Remodelling a nanobody against the cell division protein ZapA

The target was ZapA from a Bacillota bacterium, a protein best known as a partner of the division protein FtsZ. The sequence used may be one domain of it.

Target sequence (ZapA): MGEDRNKVNVRIFGEEYTLKGRANPEYIKEIAHYVDAIMQEIKERNPKLASTQVAVLAAVNIADLYFTSRWNEKGWAAREKGDDKPEGGEE

The binder was a nanobody of 123 residues, numbered here sequentially along the chain rather than by an antibody scheme.

Starting nanobody sequence: QVKLEESGGGSVQAGGSLRLSCAASGHISRAHPMGWFRQVPGKEREGVARILLLLDRTWYADSVRDRFTISQDNAKNTVYLQMNSLKLEDTAIYYCTLEQIFVSPGLERRIVWGQGTQVTVSS

Backbone model:
């Protein structure tokens, strides 16, 4: 609404985007950097994925980080009961 | 494979301090959070502190927020937990963690755990 905002040019997964918004430009660059890092890791670990699949998995990981950012409210252990054992470093 | 090696545990009187270290070996991505969980015998493990290495963003359990500090040394692939003003209820086994991300459906392991280090706080 009349708040011409910062335009920030970022590169995510090899493509350039212009992001507009009220947020601090450094913050916008920071989130783009994180999205890029996640997508790069997914592609490295599974090179056969198409770019759209990489983007979907990145979104899943970001959603997971968002929901688990409240460790003190719901307890990380509740999410891990059936997934991992406390054996540490195995594999 | 990534392996985590904790050190720094031990016994201390209430009000004292300890510093835990966790060195990661192997290939790690800094996009994966690292952190600390603790377990009191007979209770579920609980998250204590978490750091996203790439952005140096930190999260803490409410019970420790004012007393514990998680930090990193990028040159050494090491994460630290500075525990100040220790209380009896902080007595637990502390586990270092590395959170793996989903890279495909059916990922079997999401968290790499260290072997744990005992912290005992006495009055």
């Amino acid at each position: 609404m009349g708040e011409d905002r910062n335009k920030v040019n970022v590169r995510i997964f090899g493509e350039e985007y212009t992001l507009k918004g009220r947020a601090n430009p450094e913050y916008i660059k920071e989130i783009a950097h994180y999205v890029d890092a996640i997508m790069q890791e997914i592609k490295e670990r599974n090179p056969k994925l198409a770019s759209t699949q990489v983007a979907v998995l990145a979104a899943v990981n970001i959603a997971d980080l968002y929901f688990t950012s409240r460790w003190n409210e719901k307890g990380w252990a509740a999410r891990e009961k059936g997934d991992d054992k406390p054996e540490g470093g195995e594999e | 494979q990534v392996k985590l090696e904790e050190s720094g545990g031990g016994s201390v009187q209430a009000g004292g301090s300890l510093r835990l270290s966790c060195a990661a070996s192997g290939h790690i991505s800094r996009a994966h959070p690292m952190g600390w969980f603790r377990q009191v015998p007979g209770k579920e493990r609980e998250g204590v502190a978490r750091i996203l290495l790439l952005l140096d963003r930190t999260w803490y359990a409410d019970s420790v927020r004012d007393r514990f500090t998680i930090s990193q040394d990028n040159a050494k692939n090491t994460v630290y937990l500075q525990m100040n003003s220790l209380k009896l209820e902080d007595t637990a086994i502390y586990y270092c963690t590395l959170e793996q991300i989903f890279v495909s459906p059916g990922l079997e392991r999401r968290i790499v755990w260290g072997q744990g280090t005992q912290v005992t706080v006495s009055s």

All structures and all binding effects described here are computed predictions, and none has been measured.

In its modelled pose, the starting nanobody lay mainly across target helices. From CDR1, S29 and H32 hydrogen-bonded to the target's E41, and A31 sat against I38. In CDR2, L52, L54 and L55 clustered around Y34, while R50 bonded to T68 and W59 covered L65 and S69. CDR3 supplied I101 against I38, E41 and N61, F102 against N61 and D64, and V103 against I42 and R45. Near the end of that loop, R109 paired with E90, and R110 with D64 and E80. Framework residues F37, E44, R45 and W113 reached W76 and the target's tail. The site was thus a mixture of greasy patches and charges, many of them acidic.

1. The first design carried F102E, in CDR3. The model says this replacement weakened the interface with the target. F102 had rested on N61 and D64, and its backbone had hydrogen-bonded to N61. E102 could not be placed reliably, so its own contacts are unknown. A likely reason is charge: glutamate put a negative group beside the acidic D64, where an uncharged ring had been. The starting nanobody remained the best design so far.

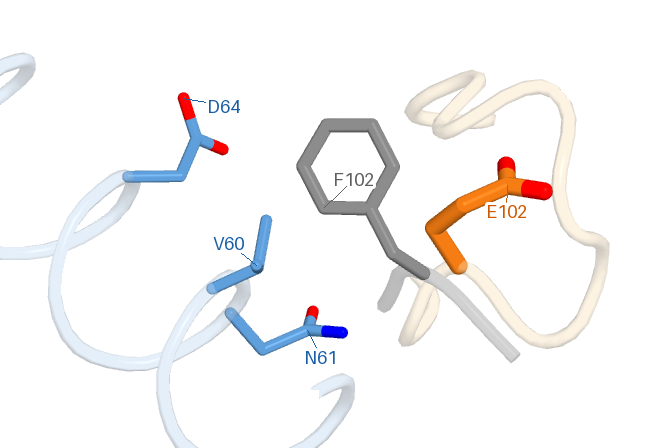
Close-up of F102E, with the old side chain in gray, the new one in orange and target residues V60, N61 and D64 in blue. In every panel, a dashed line is a polar contact in that particular model; the text goes by what most predictions agree on, which may be fewer bonds.

2. Next came R110Q, near the end of CDR3. With it introduced, the predicted affinity of the binder for the target held steady. R110 had formed salt bridges with D64 and E80, but it also lay close to R79, which has the same charge. Q110 made no lasting contact, and the whole pose shifted. Losing an unfavorable neighbor along with two favorable ones may have evened things out, though the shift makes that uncertain. The replacement was not carried forward.

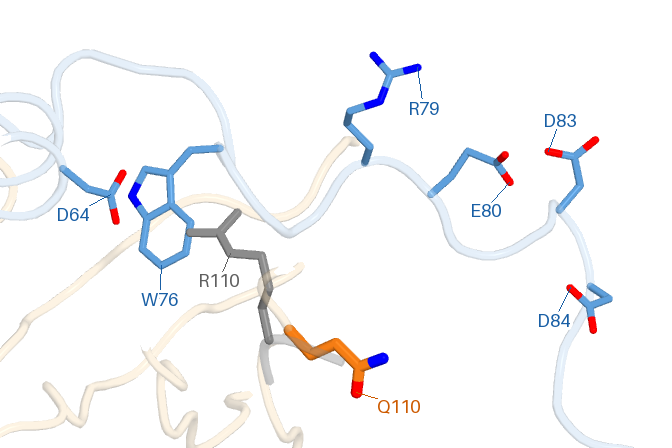
Close-up of R110Q, with target residues D64, W76, R79, E80, D83 and D84.

3. The following design changed CDR1 with H32Y. Our model suggests that this replacement enhanced recognition of the target. H32 had hydrogen-bonded to E41 and lain against it. Y32 kept both interactions and added a hydrogen bond to R45. Nearby, S29 exchanged its hydrogen bond to E41 for simple packing, while the backbones of A31 and V103 gained bonds to Y34 and N46. Tyrosine probably suited this spot because it is a larger aromatic side chain that is still polar. H32Y was kept, giving a new best design.

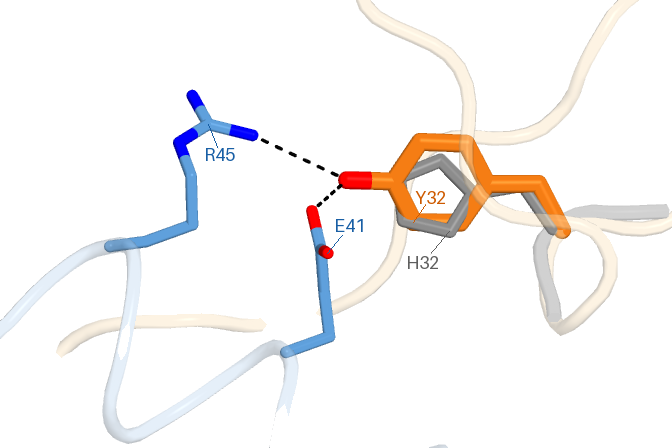
Close-up of H32Y, with target residues E41 and R45.

4. Two replacements then came together, L54R in CDR2 and S104I in CDR3. The model says that L54R/S104I greatly weakened the interface with the target. L54 had nestled against H33 and Y34, and S104 had only grazed N46 and L57. Neither new side chain could be placed with confidence. Arginine's charge may have fitted poorly where a greasy leucine had sat, but the pair does not show which replacement did the harm. Both were dropped.

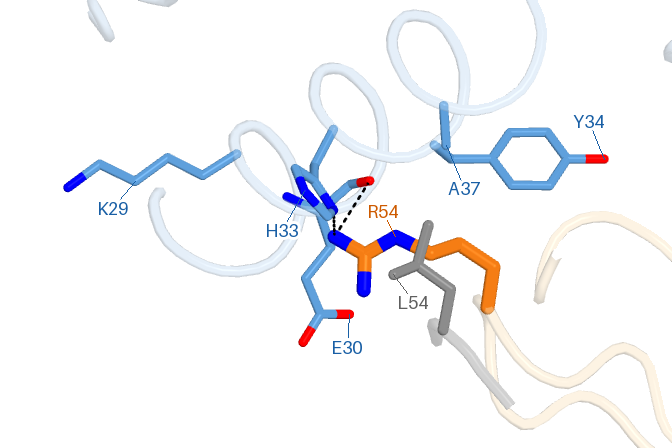
Close-up of L54R, with target residues K29, E30, H33, Y34 and A37.

5. Another CDR3 pair followed, I101L/P105F. With both introduced, the predicted affinity of the binder for the target rose. L101 held the same three neighbors as I101 had: I38, E41 and N61. The larger change was at 105, where proline had touched L49 and phenylalanine now covered Q53, V56 and L57. S29 regained its hydrogen bond to E41, and P33 met L65. In exchange, S29 and Y32 lost their packing against E41, and A61 left E73. A big aromatic ring filling a largely greasy patch is a plausible source of the gain, although the two replacements were not separated. Both were carried forward.

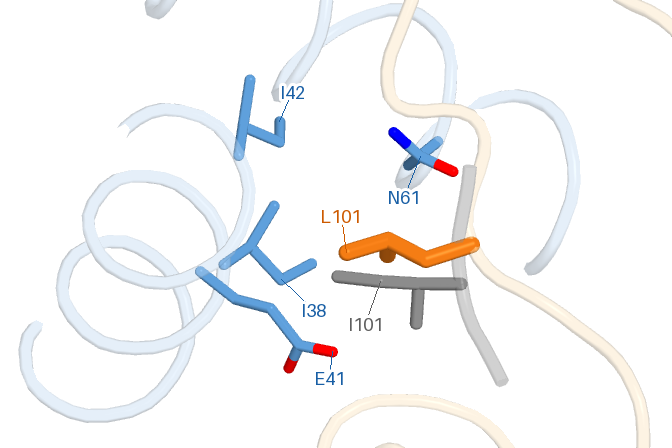
Close-up of I101L, with target residues I38, E41, I42 and N61.

6. R109P altered the far end of CDR3. Our model suggests that this replacement hindered recognition of the target. In the best design so far, R109 formed a salt bridge with D64. P109 made no steady contact, and the new packing of L107 against V60 did not compensate. The simplest inference is that an uncharged residue could not replace arginine's attraction to an acidic partner. R109 was retained.

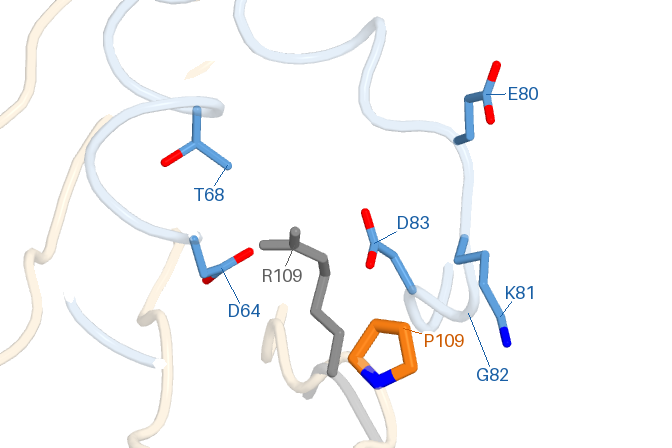
Close-up of R109P, with target residues D64, T68, E80, K81, G82 and D83.

7. S104Y tested a much larger side chain in the middle of CDR3. The model says it greatly weakened the interface with the target. S104 had made only slight contact with N46 and L57, and Y104 could not be placed reliably. Size is the likely problem: the small serine lay close to the target, perhaps leaving little room for a ring. The best design so far kept its serine.

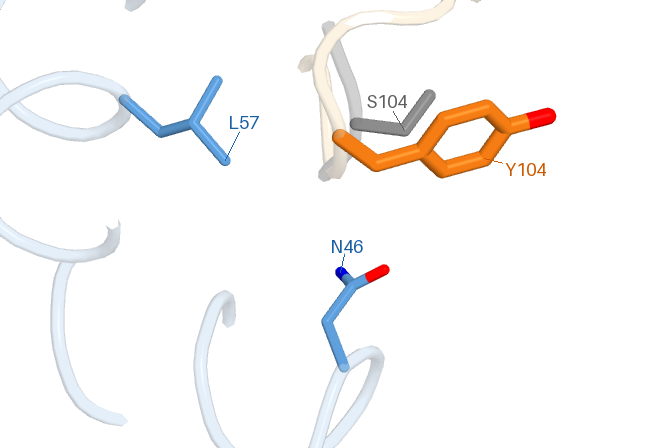
Close-up of S104Y, with target residues N46 and L57.

8. R109F returned to the arginine that paired with D64. With phenylalanine introduced, the predicted affinity of the binder for the target fell sharply. No dependable position was found for F109, so any contacts it made are uncertain. As with proline at this position, the positive charge facing D64 was gone, and the bulk of an aromatic ring did not make up for it. R109 stayed.

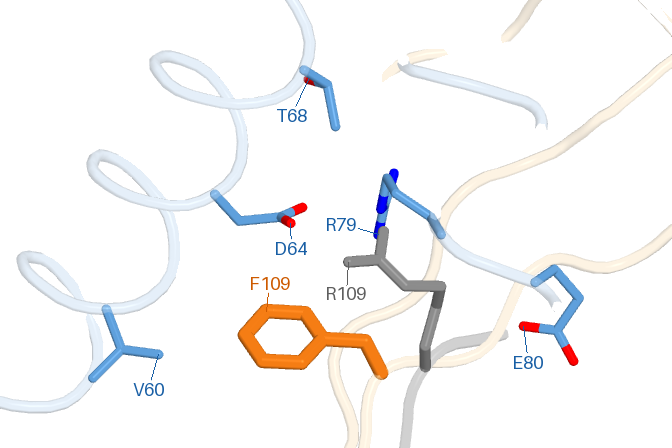
Close-up of R109F, with target residues V60, D64, T68, R79 and E80.

9. P33I changed CDR1, next to Y32. Our model suggests that this replacement enhanced recognition of the target. The direct contact did not improve: P33 had packed against L65, while I33 only brushed it. The differences lay elsewhere. H27 gained a hydrogen bond to E41 and packed against both E41 and R45, but S29 lost its bond to E41, R50 its bond to S69, and R57 its salt bridge with E30. These mixed changes do not clearly explain the gain. P33I was nevertheless carried forward.

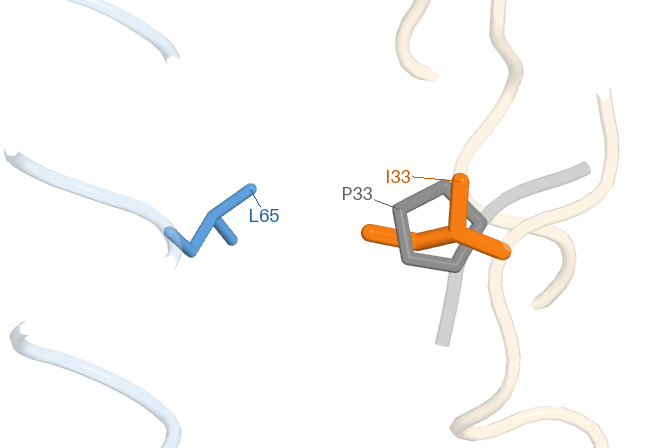
Close-up of P33I, with target residue L65.

10. F102I revisited the CDR3 position beside N61 and D64. The model says it weakened the interface with the target. The backbone hydrogen bond to N61 survived, as did packing against D64, but the side chain no longer packed against N61. Isoleucine is smaller than phenylalanine and has no aromatic ring, so it probably covered less of this surface. F102 was kept.

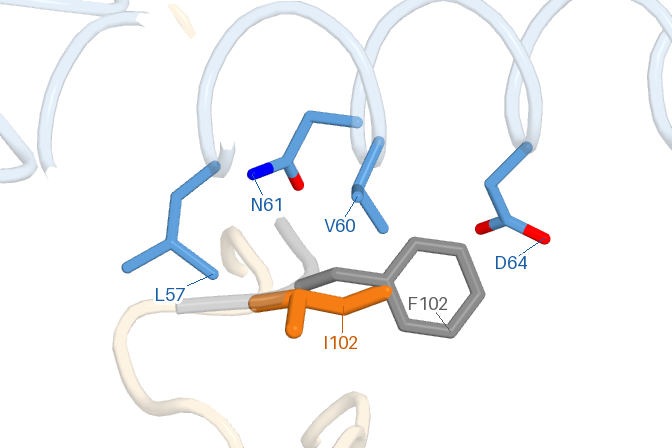
Close-up of F102I, with target residues L57, V60, N61 and D64.

11. The same F102I was then combined with two more CDR3 replacements, G106S and R110D. With F102I/G106S/R110D introduced, the predicted affinity of the binder for the target rose. I102 retained only its backbone hydrogen bond to N61. Positions 106 and 110 had no steady contact with the target either before or after. The contacts therefore do not explain the gain. Since F102I alone had been unfavorable on this same background, the benefit depended on its companions, but whether one or both mattered is unknown. All three were carried forward.

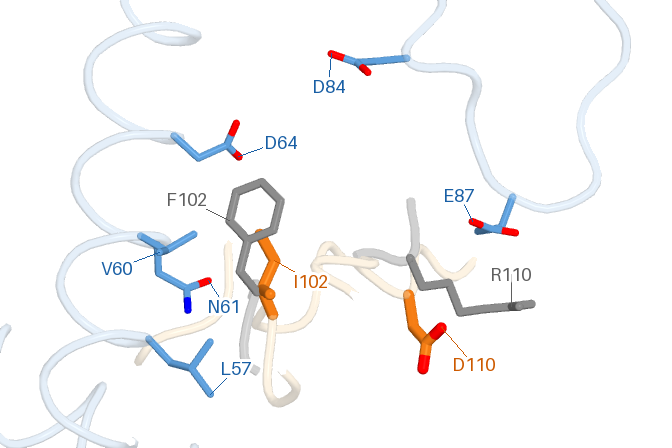
Close-up of F102I and R110D, with target residues L57, V60, N61, D64, D84 and E87.

12. S29Y in CDR1 was paired with R50L in CDR2. Our model suggests that S29Y/R50L severely hindered recognition of the target. S29 had packed against E41, whereas Y29 made only marginal contact with R45. R50 had bonded to T68 and packed against T68 and W76, and L50 kept only W76. The pose moved, and H27 lost all its contacts with E41 and R45. A new Y32 bond to Y34 and an E99 salt bridge with R70 did not offset this. Leucine's lack of polarity fits the lost T68 bond, but the pair cannot be untangled. Neither replacement was kept.

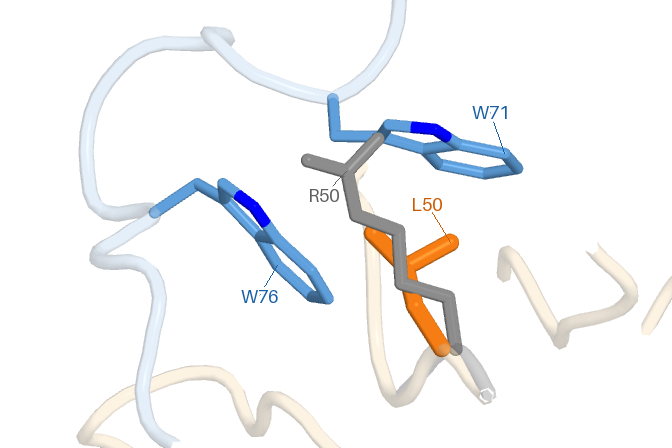
Close-up of R50L, with the old binder laid onto the new pose and target residues W71 and W76.

13. Q100Y/L101V altered two neighbors in CDR3. The model says the pair weakened the interface with the target. Y100 packed against R45, which Q100 had scarcely met, and I102 gained packing against N61. V101, however, gave up I38 and N61, keeping E41 and adding I42, while H27 lost its packing against E41 and R45. Valine is smaller than leucine, which may explain its shorter reach, though the pair leaves blame unassigned. The best design so far was unchanged.

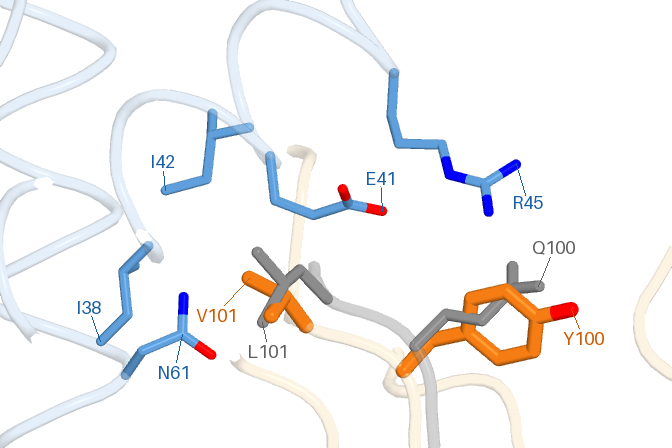
Close-up of L101V and Q100Y, with target residues I38, E41, I42, R45 and N61.

14. R50K and L52I in CDR2 were joined by I102P in CDR3. With R50K/L52I/I102P introduced, the predicted affinity of the binder for the target fell sharply. The original residues had held T68 and W76, Y34, and N61 respectively. None of the three new residues could be placed with confidence. Lysine preserved the positive charge and isoleucine the greasy character, so loss of those properties cannot be the explanation, and the contacts offer no other. The three were set aside.

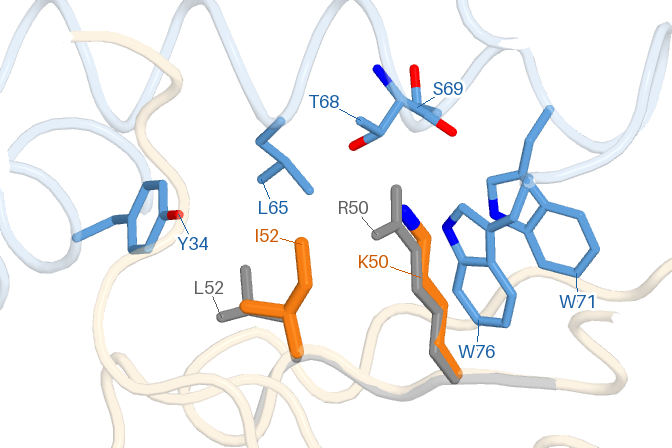
Close-up of R50K and L52I, with the variant laid onto the earlier design's pose and target residues Y34, L65, T68, S69, W71 and W76.

15. L101V/S104I combined two CDR3 replacements. Our model suggests that the pair severely hindered recognition of the target. V101 again contacted E41 and I42 instead of I38, E41 and N61. I104 touched N46 and L57 as lightly as serine had. The pose shifted even though I102 packed against N61 and the side chain of R109 bonded to that residue's backbone. The smaller valine may have cost some coverage, but the listed contacts do not account for so large a drop. Neither replacement was adopted.

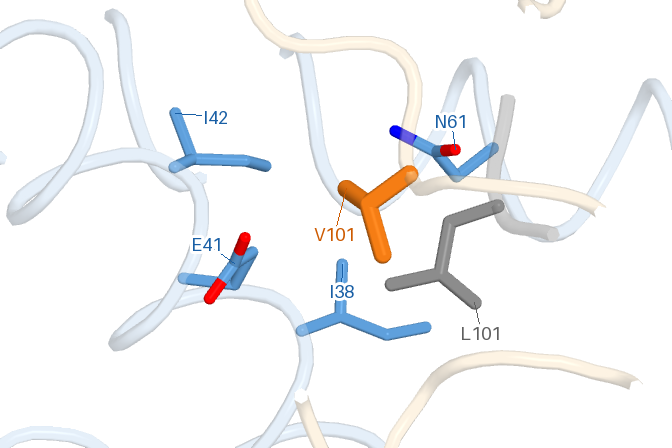
Close-up of L101V, with target residues I38, E41, I42 and N61.

16. Y32L in CDR1 was tried with L52F in CDR2. The model says Y32L/L52F greatly weakened the interface with the target. Y32 had bonded to E41 and R45, but L32 made no steady contact. F52 kept Y34 and added L65. The pose shifted, H27 lost its hydrogen bond and packing at E41, and R50 lost its bond to T68. Leucine cannot form tyrosine's side-chain hydrogen bonds, a likely part of the loss, although L52F came with it. Neither was carried forward.

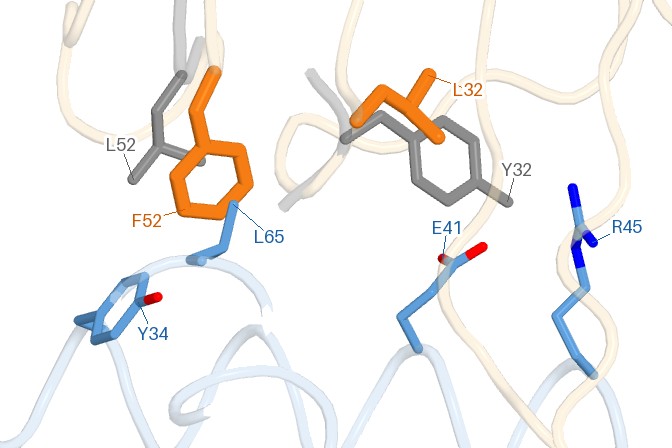
Close-up of Y32L and L52F, with target residues Y34, E41, R45 and L65.

The best design overall was therefore the one carrying H32Y, P33I, I101L, F102I, P105F, G106S and R110D, with a predicted affinity far above that of the starting nanobody.

Final nanobody sequence: QVKLEESGGGSVQAGGSLRLSCAASGHISRAYIMGWFRQVPGKEREGVARILLLLDRTWYADSVRDRFTISQDNAKNTVYLQMNSLKLEDTAIYYCTLEQLIVSFSLERDIVWGQGTQVTVSS

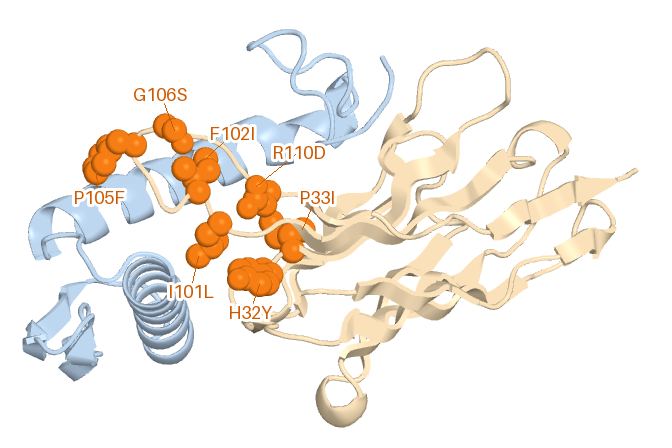
The whole final complex, with the target in pale blue, the binder in pale orange and the side chains that differ from the start as orange spheres.

What the predictions favor against this face of ZapA is a binder that matches its mixture of charged and greasy patches. At position 32, they favor a polar aromatic: tyrosine, which reaches E41 and R45, did better than histidine, and leucine appeared only in a losing pair. At 109, they favor arginine facing D64, since proline and phenylalanine each lost on their own. At 104, they favor a small residue. Tyrosine alone was very unfavorable, and isoleucine appeared only in failing pairs.

At 105, phenylalanine over Q53, V56 and L57 looks useful, and at 101 leucine across I38, E41 and N61 does too, but the two arrived together. Valine at 101 lost twice, each time with a partner. In CDR2, the safest reading is to keep R50 near T68 and W76, and leucines at 52 and 54 around Y34. Their replacements failed only in combinations, so this advice is tentative.

Position 102 depends on context. Glutamate near D64 was unfavorable, and isoleucine helped only alongside G106S and R110D. Position 110 does not seem to need arginine, because glutamine held steady. Isoleucine at 33 was favored over proline for reasons the contacts do not reveal. Above all, the predictions advise against removing the charge opposite D64, crowding position 104, or giving up the polar contacts at E41 and R45.